An exposed tryptophan on a helix is the landmark of this site. Around it lie a patch of greasy side chains, several arginines, and the flexible start of the target chain. The target is a DUF1491 domain-containing protein from Alphaproteobacteria, and the binder is a 69-residue minibinder. Every structure and every effect described here is a computer prediction, plausible but not tested by experiment.

Target sequence: MSLKAKMIVDIIRWSLERQGIQVYIEHKGDSDAGAIFIKHDKGGGLYDVYHRVNDNNIGKKIQFLKTFKEENLNIFFKKQTDIDGDLWLIEVVSKGFDLHSLFLKQDL
Starting binder sequence: SREREEKFREAERIIDELERLASKDDPRLKEILSALREFLKEARNSEDGPETIASIFSLRSFLIAIILQ

Predicted starting complex, target first:
């Protein structure tokens, strides 16, 4: 067994929202085992995307995937949700916050 | 086993520590900590429970750093 996906989403939201950062649940996933995608709206139509799988066999859980332009990102997530309707999609809106350091410094 | 029980006791102490650090005005953190206690209860009934509660040990430094900001 592992930490429930909803618990990880709640921790992510709490940690960012108490710092004044807007966080939105764009797609609600399976509370127990749903995979989690985080998109970081950096402004100017650019998004950094991170992925977490809920798997005890993977050492680092949150990984940076890629920076997307908005149109390509919308295509990407449409495909992902069509394949896996149980995924979580979390939007983080901040121009200046270093989300990369937050996720890579901690074993979340 | 004694080693198994000590791991669960250590995880409980971490959650107790986080509760003492938590502000009374942080209901979201209190809900997170309550969910962690429920996770710990479920893990006691699981064969791989000691391995799975390693996630609580990993979360300790993250949560403390955010609490103390």

The tryptophan is the target's Trp14. In the starting design, binder residues Leu29 and Ile32 on helix 2 and Leu63, Ile66 and Ile67 on helix 3 surround it, while Asp26, in the loop before helix 2, hydrogen-bonds to it. Binder Phe62 covers the target's Ile11, Ser15, Leu102, Gln106 and Leu108. At the other end, binder Phe39 reaches the target's Met1, Ser2 and Leu3. Binder Arg28 pairs with the target's Glu17 but also sits close to its Arg13, a like charge.

Trial 1 puts tryptophan in place of Leu29, isoleucine in place of Ala35 and serine in place of Leu59. Leu29 rests on the target's Trp14, Ala35 only grazes its Met7, and Leu59, on helix 3, covers its Leu3 and Ile11. Computed binding goes down sharply, so the starting design remains the current lead. The model finds no trustworthy placement, so there are no new contacts to read. One likely factor is that serine is too small and polar to cover two greasy residues.

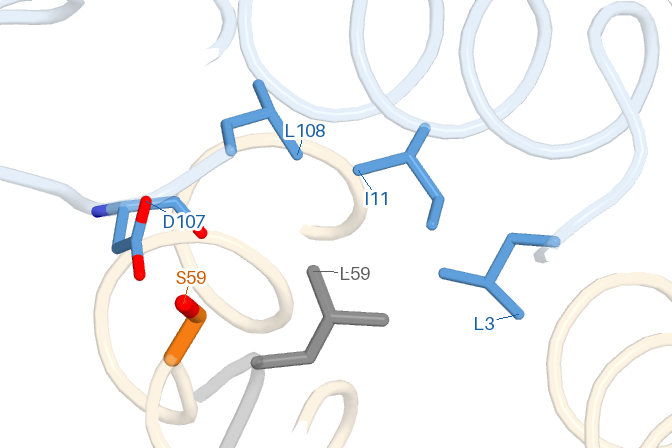
Serine in place of Leu59, laid onto the earlier design's pose, with the old side chain gray, the new one orange, and the target's Leu3, Ile11, Asp107 and Leu108 blue. Throughout, dashed lines are the polar contacts of just the one model drawn; the discussion ignores those that don't recur across predictions.

Trial 2 combines glycine in place of Ala35, tyrosine in place of Phe39 and glycine in place of Ser46. Ala35 grazes the target's Met7, Phe39 covers Met1, Ser2 and Leu3, and Ser46, late in helix 2, just reaches Met1. Computed binding is essentially unchanged, and the current lead stays. Tyr39 hydrogen-bonds to the target's backbone at Ser2 and Leu3 but keeps only Leu3 as a packing partner. Binder Glu51 and Ser58 gain hydrogen bonds, while Thr52 leaves Met1. Polar gains may simply offset lost greasy contact.

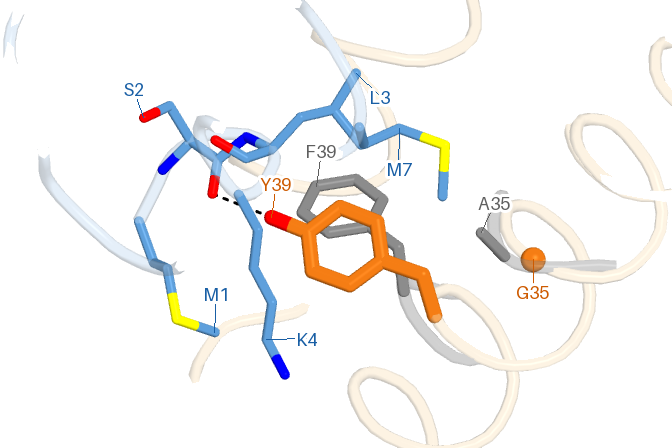
Tyrosine in place of Phe39 and glycine in place of Ala35, near the target's Met1, Ser2, Leu3, Lys4 and Met7.

Trial 3 brings methionine in place of Leu29, isoleucine in place of Phe39 and leucine in place of Ser46. The old residues touch the target's Trp14, its Met1 to Leu3 stretch, and the edge of Met1, respectively. The result is a much poorer predicted binder, and the current lead stays. Met29 still rests on Trp14 and Leu46 now covers Met1, but Ile39 touches only Leu3 and Met7. Isoleucine is smaller than phenylalanine and has no ring, which probably leaves the start of the target chain less well covered.

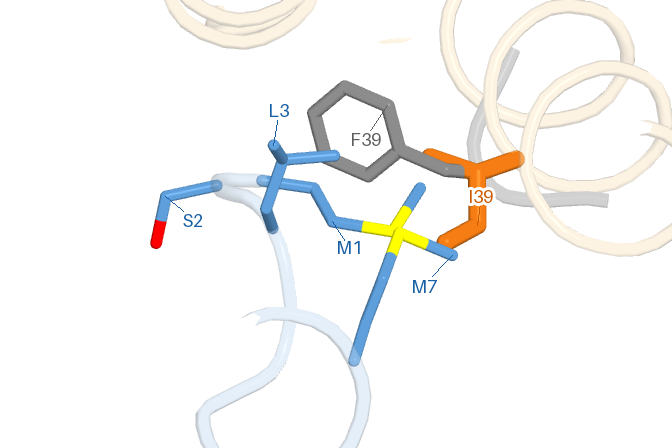
Isoleucine in place of Phe39, near the target's Met1, Ser2, Leu3 and Met7.

Trial 4 places glutamine in place of Arg28, lysine in place of Ala54 and methionine in place of Ile66. Arg28 has the mixed charge surroundings described above, Ala54 has no steady contact with the target, and Ile66 lies against the target's Trp14, Ser15 and Arg18, with its backbone hydrogen-bonded to Arg18. The set is predicted to strengthen binding plainly, and all three mutations carry forward as the current lead. Gln28 lies on Trp14 and hydrogen-bonds to Glu17. Met66 keeps the backbone bond and reaches Leu102, and binder Glu42 now rests on Met1. Removing a positive charge near the target's Arg13 may help, though the trial cannot separate the three mutations.

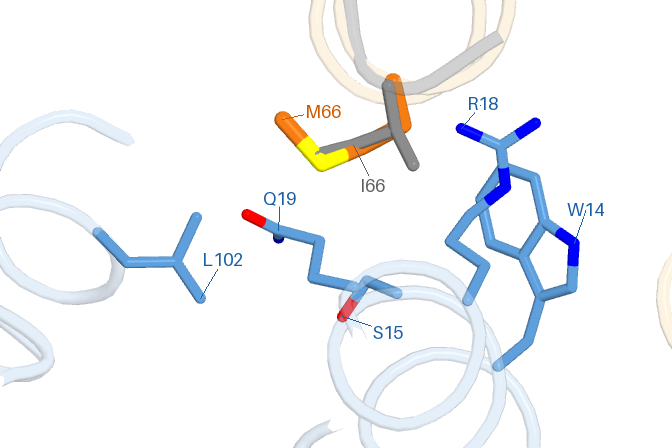
Methionine in place of Ile66, near the target's Trp14, Ser15, Arg18, Gln19 and Leu102.

Trial 5 tests methionine in place of Leu36 and glutamine in place of Glu42, both on helix 2. Leu36 packs against the target's Met7 and Glu42 against its Met1. The pair leaves computed binding about where it was, and the current lead stays. Met36 only brushes Met7, while Gln42 still covers Met1. Glutamine is close to glutamate in size, which may be why that contact survives.

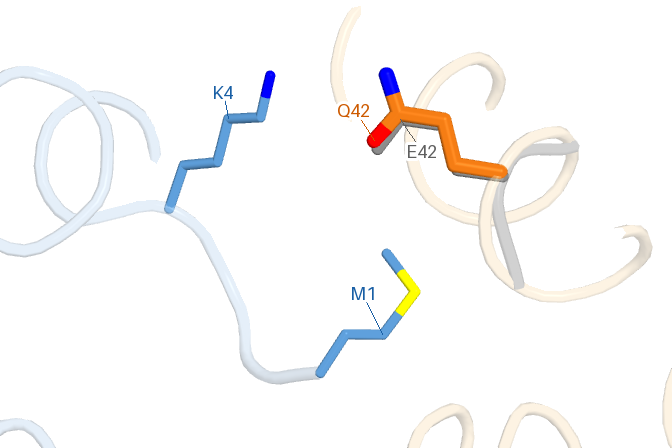
Glutamine in place of Glu42, near the target's Met1 and Lys4.

Trial 6 introduces tyrosine in place of Ala35 and tyrosine in place of Gln69. Ala35 grazes the target's Met7, and Gln69, at the binder's far end, packs against and hydrogen-bonds to the target's Gln19. This is a poorer predicted binder, so the current lead stays. Tyr35 packs on the target's Lys4 and Met7 and hydrogen-bonds to the backbone of Lys4, while Tyr69 keeps Gln19 but not the hydrogen bond. Binder Leu36 loses Met7, and Ile32 trades Asp10 for Met7. A bulky ring at position 35 probably crowds its neighbors.

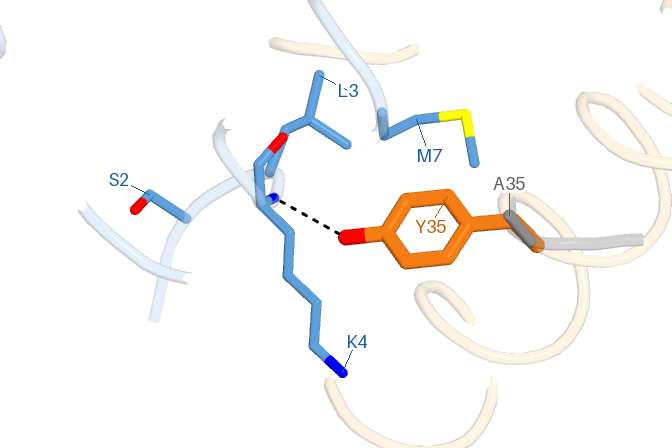
Tyrosine in place of Ala35, near the target's Ser2, Leu3, Lys4 and Met7.

Trial 7 has alanine in place of Leu36, serine in place of Glu42 and phenylalanine in place of Leu59. The old residues cover the target's Met7, its Met1, and its Leu3 with Ile11. Together the changes are predicted to weaken binding greatly, and the current lead stays. Ala36 barely reaches Met7, Ser42 keeps Met1, and Phe59 swaps Leu3 for Met7. Binder Gln28 also loses its hydrogen bond to Glu17. Alanine's small size likely leaves Met7 poorly covered from position 36.

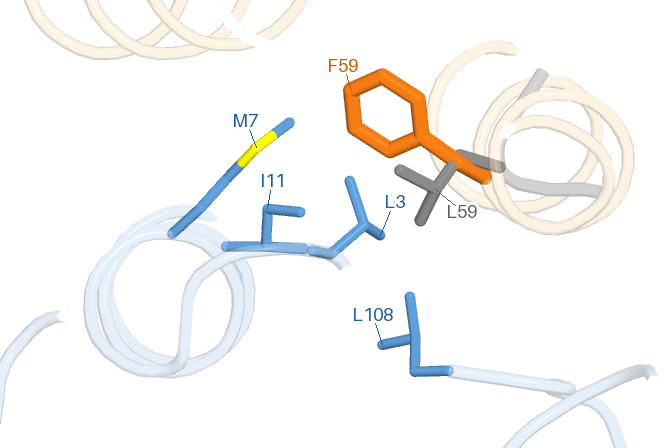
Phenylalanine in place of Leu59, near the target's Leu3, Met7, Ile11 and Leu108.

Trial 8 pairs serine in place of Asp26 with tyrosine in place of Phe39 and phenylalanine in place of Ile67. Asp26 hydrogen-bonds to the target's Trp14, Phe39 covers Met1 to Leu3, and Ile67, near the end of helix 3, touches Trp14. Computed binding goes down clearly, and the current lead stays. Ser26 merely skims Arg18. Tyr39 keeps its packing and adds hydrogen bonds to the backbone of Ser2 and Leu3, and Phe67 spreads over Trp14, Ser15 and Arg18. Yet Leu29 leaves Trp14 and Gln28 loses Glu17, so the larger Phe67 may be displacing helix 2.

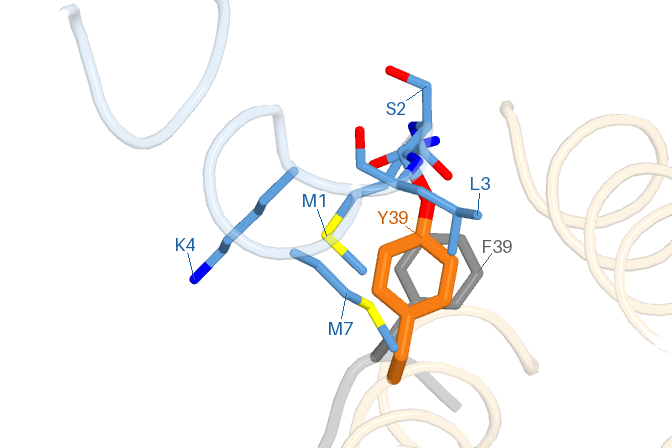
Tyrosine in place of Phe39, near the target's Met1, Ser2, Leu3, Lys4 and Met7.

Trial 9 swaps in isoleucine in place of Glu42, leucine in place of Phe62 and phenylalanine in place of Met66. Glu42 rests on the target's Met1, Phe62 spans Ile11, Ser15, Leu102, Gln106 and Leu108, and Met66 covers Trp14, Ser15 and Leu102. The result is a far poorer predicted binder, and the current lead stays. No reliable placement emerges, so the new contacts are unknown. Leucine is smaller than phenylalanine and probably cannot span the same five residues.

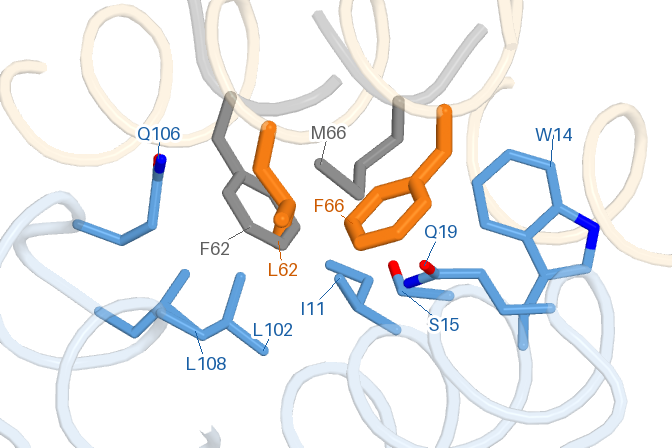
Phenylalanine in place of Met66 and leucine in place of Phe62, near the target's Ile11, Trp14, Ser15, Gln19, Leu102, Gln106 and Leu108.

Trial 10 sets tryptophan in place of Asp26, tryptophan in place of Leu63 and threonine in place of Met66. All three old residues touch the target's Trp14, Asp26 through a hydrogen bond. Computed binding drops steeply, and the current lead stays. Trp26 does cover Trp14, Ser15 and Arg18, but Trp63 moves to Ile11, and Thr66 keeps only Leu102 and a backbone hydrogen bond, now to Gln19. Two large side chains and one small one probably upset the fit around Trp14.

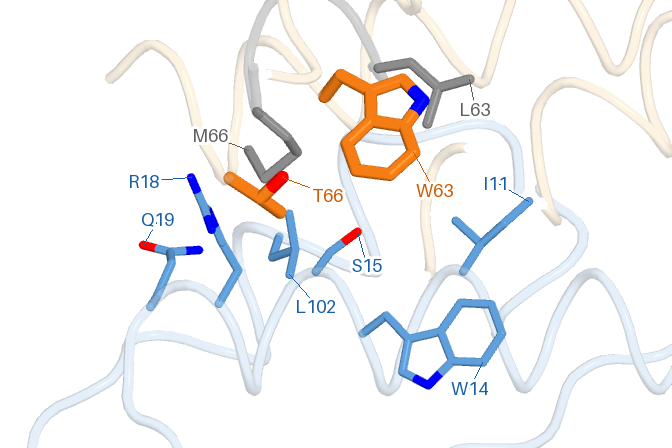
Threonine in place of Met66 and tryptophan in place of Leu63, near the target's Ile11, Trp14, Ser15, Arg18, Gln19 and Leu102.

Trial 11 carries asparagine in place of Leu29, tyrosine in place of Phe39 and aspartate in place of Ser58. Leu29 rests on the target's Trp14, Phe39 on Met1 to Leu3, and Ser58, on helix 3, skims Asp107. The set is predicted to weaken binding severely, and the current lead stays. The model gives no dependable placement. Aspartate beside the target's Asp107 would set two negative charges close together, a likely penalty.

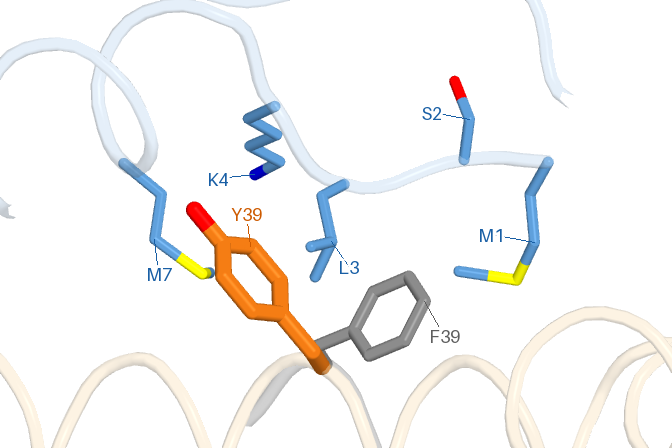
Tyrosine in place of Phe39, laid onto the earlier design's pose, near the target's Met1, Ser2, Leu3, Lys4 and Met7.

Trial 12 uses isoleucine in place of Leu36 and tyrosine in place of Leu59. Leu36 covers the target's Met7, and Leu59 its Leu3 and Ile11. This makes a poorer predicted binder, and the current lead stays. Tyr59 adds Leu108 and a hydrogen bond to Arg52, but Ile36 has no steady contact, and binder Phe39 and Glu42 both leave Met1. The larger ring may gain its contacts at the expense of that end.

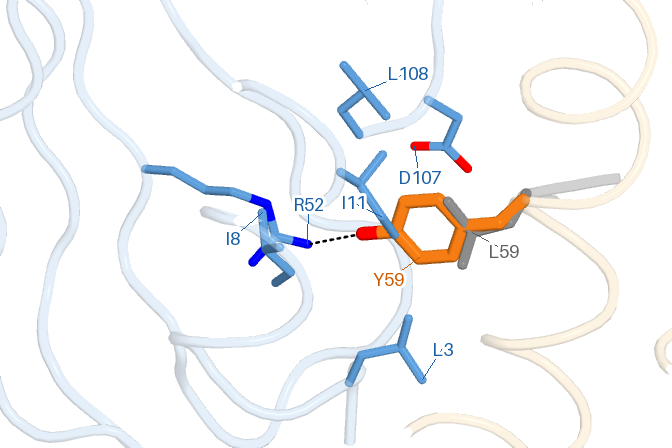
Tyrosine in place of Leu59, near the target's Leu3, Ile8, Ile11, Arg52, Asp107 and Leu108.

Trial 13 joins glutamine in place of Glu42, phenylalanine in place of Ala43 and isoleucine in place of Met66, the last restoring the starting residue. Glu42 rests on the target's Met1, Ala43 skims it, and Met66 covers Trp14, Ser15 and Leu102. Computed binding falls heavily, and the current lead stays. Gln42 holds Met1, Phe43 finds no steady partner, and Ile66 trades Leu102 for Arg18. These modest shifts do not explain so large a drop.

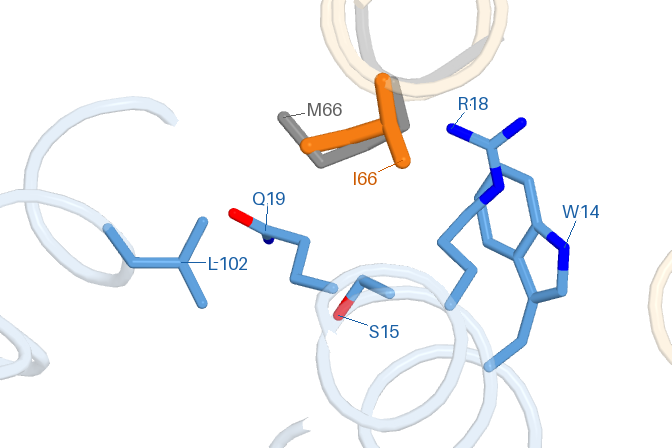
Isoleucine in place of Met66, near the target's Trp14, Ser15, Arg18, Gln19 and Leu102.

Trial 14 offers arginine in place of Asp26, aspartate in place of Glu42 and tryptophan in place of Phe62. Asp26 hydrogen-bonds to the target's Trp14, Glu42 rests on Met1, and Phe62 spans the five residues from Ile11 to Leu108. It is a far poorer predicted binder, and the current lead stays. Again no placement can be trusted. Arginine at 26 would bring positive charge near the target's Arg18, which probably hurts.

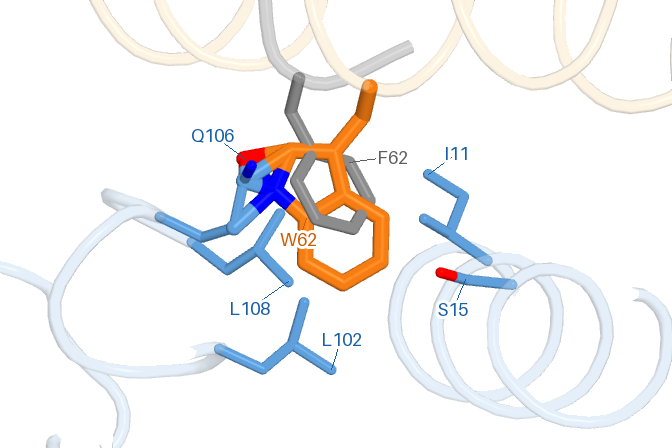
Tryptophan in place of Phe62, near the target's Ile11, Ser15, Leu102, Gln106 and Leu108.

Trial 15 makes two mutations on helix 3, leucine in place of Arg60 and glutamine in place of Met66. Arg60 has no steady contact with the target, while Met66 covers Trp14, Ser15 and Leu102. The pair is predicted to strengthen binding plainly, and both mutations carry forward into the current lead. Gln66 stays on Trp14 and Ser15, adds a hydrogen bond to Ser15 and keeps the backbone one to Arg18. Binder Phe39 also reaches Lys4 and Met7. A polar side chain suits Ser15, a plausible part of the gain, but Leu60's share is unknown.

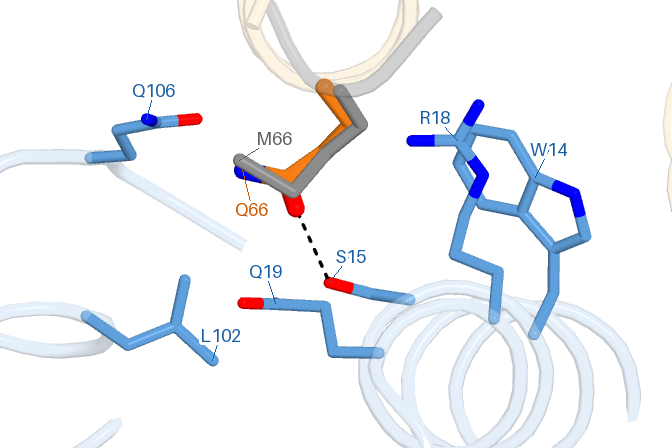
Glutamine in place of Met66, near the target's Trp14, Ser15, Arg18, Gln19, Leu102 and Gln106.

Trial 16 applies alanine in place of Leu29, valine in place of Ile32 and glutamate in place of Gln66. Leu29 rests on the target's Trp14, Ile32 on Asp10, Ile11 and Trp14, and Gln66 on Trp14 and Ser15. Computed binding goes down a great deal, and the current lead stays. Glu66 reproduces Gln66's contacts, and Ala29 still touches Trp14, but Val32 does not. Trimming two greasy side chains probably leaves Trp14 less covered.

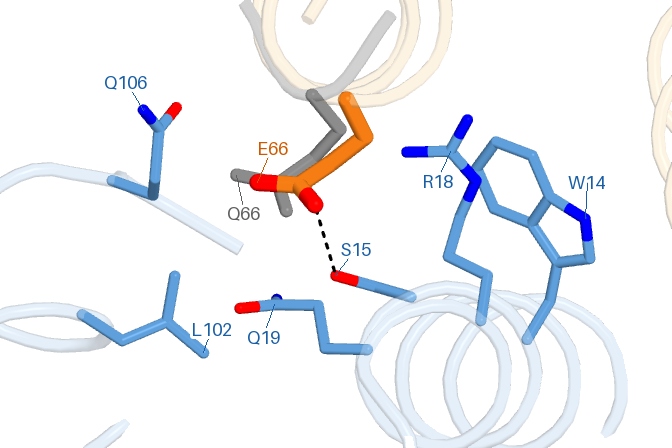
Glutamate in place of Gln66, near the target's Trp14, Ser15, Arg18, Gln19, Leu102 and Gln106.

Trial 17 substitutes lysine in place of Ile32 and leucine in place of Ala35. Ile32 covers the target's Asp10, Ile11 and Trp14, and Ala35 grazes Met7. The double mutant is predicted to weaken binding greatly, and the current lead stays. Both new residues keep the old contacts, but binder Gln28 loses Trp14 and Glu17. A charged lysine is probably a poor match for the greasy surface of Ile11 and Trp14.

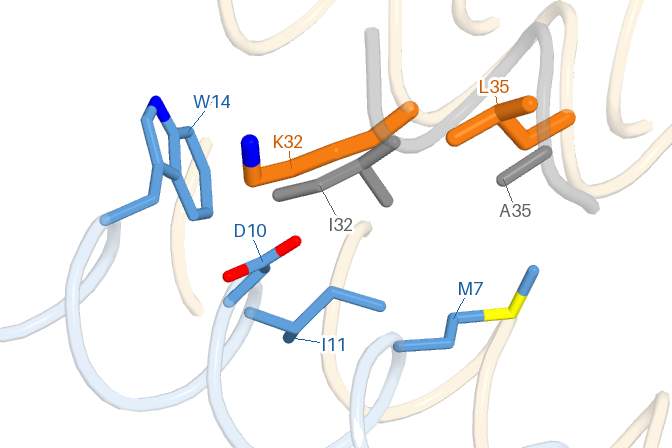
Lysine in place of Ile32 and leucine in place of Ala35, near the target's Met7, Asp10, Ile11 and Trp14.

Trial 18 takes aspartate in place of Glu51, lysine in place of Leu59 and phenylalanine in place of Leu63. Glu51 lies against the target's Asn56, Leu59 against Leu3 and Ile11, and Leu63 against Ile11 and Trp14. This is a poorer predicted binder, and the current lead stays. Asp51 loses its contact and Phe63 keeps both of its own. Lys59 adds Leu108 and a hydrogen bond to the backbone of Asp107, but it sits near Arg52, where like charges probably repel.

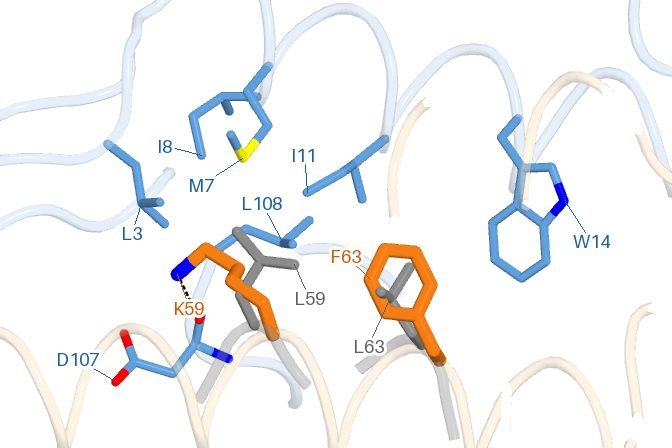
Lysine in place of Leu59 and phenylalanine in place of Leu63, near the target's Leu3, Met7, Ile8, Ile11, Trp14, Asp107 and Leu108.

Trial 19 installs tryptophan in place of Leu36 and tyrosine in place of Ser55. Leu36 just touches the target's Met7, while Ser55, on helix 3, lies on Leu3 and hydrogen-bonds to Asn56 and Lys61. Computed binding goes down sharply, and the current lead stays. Trp36 covers Met7 and Ile11, and Tyr55 covers Leu3, Ile58 and Gly59, but Ser55's hydrogen bonds vanish and Leu59 leaves Ile11. Two much larger side chains probably force the helices out of a close fit.

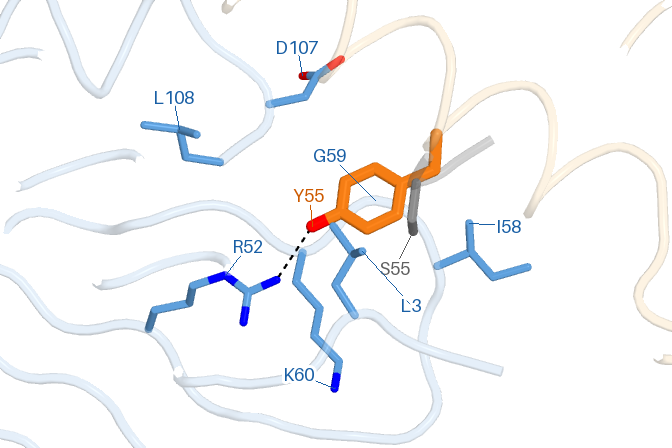
Tyrosine in place of Ser55, near the target's Leu3, Arg52, Ile58, Gly59, Lys60, Asp107 and Leu108.

The best design overall is therefore the one from trial 15. It carries Gln28, Lys54, Leu60 and Gln66, and it is a far better predicted binder than the starting design.

Final binder sequence: SREREEKFREAERIIDELERLASKDDPQLKEILSALREFLKEARNSEDGPETIKSIFSLLSFLIAQILQ

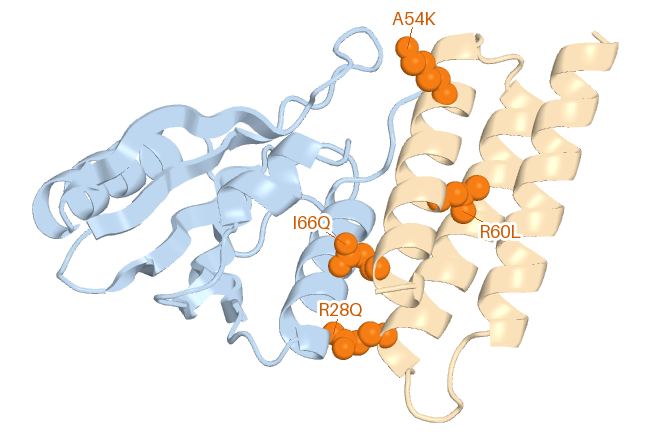
The whole final complex, with the target pale blue, the binder pale orange, and the side chains that differ from the start shown as orange spheres.

So what does this target want? Around its Trp14 and Ile11, the predictions favor medium-sized greasy side chains: Leu29, Ile32, Leu59 and Leu63. Every replacement tried there, whether smaller, larger or polar, belongs to a weaker set, though none was tested alone. Phe62 looks equally worth keeping, since both leucine and tryptophan appear only in losing sets. Asp26, with its hydrogen bond to Trp14, has the same record against serine, tryptophan and arginine.

At the edge of that patch, polar but uncharged side chains do well. Gln28 reaches Glu17 without bringing positive charge to Arg13, and Gln66 serves Ser15. Both arrived with other mutations, so their individual shares are open. Lys54 and Leu60 show no steady contact, and their value is unclear.

At the Met1 end, Phe39 is the safest choice. Tyrosine there is neutral in one combination and sits in losing sets in two others, despite its hydrogen bonds. Glu42 pairs with Lys4 in the final model, yet glutamine costs nothing noticeable in one of its two trials. Position 35 seems to want a small residue: glycine is tolerated, while isoleucine, leucine and tyrosine all come with losses. Position 36 accepts methionine, but not clearly anything else tried. Ser55, small and polar, appears to suit Leu3, Asn56 and Lys61.

What the predictions advise against is extra positive charge near the target's arginines, negative charge beside Asp107, and oversized side chains pushed between helices that already fit. New contacts alone are a weak guide, since several losing designs gained them while losing others nearby.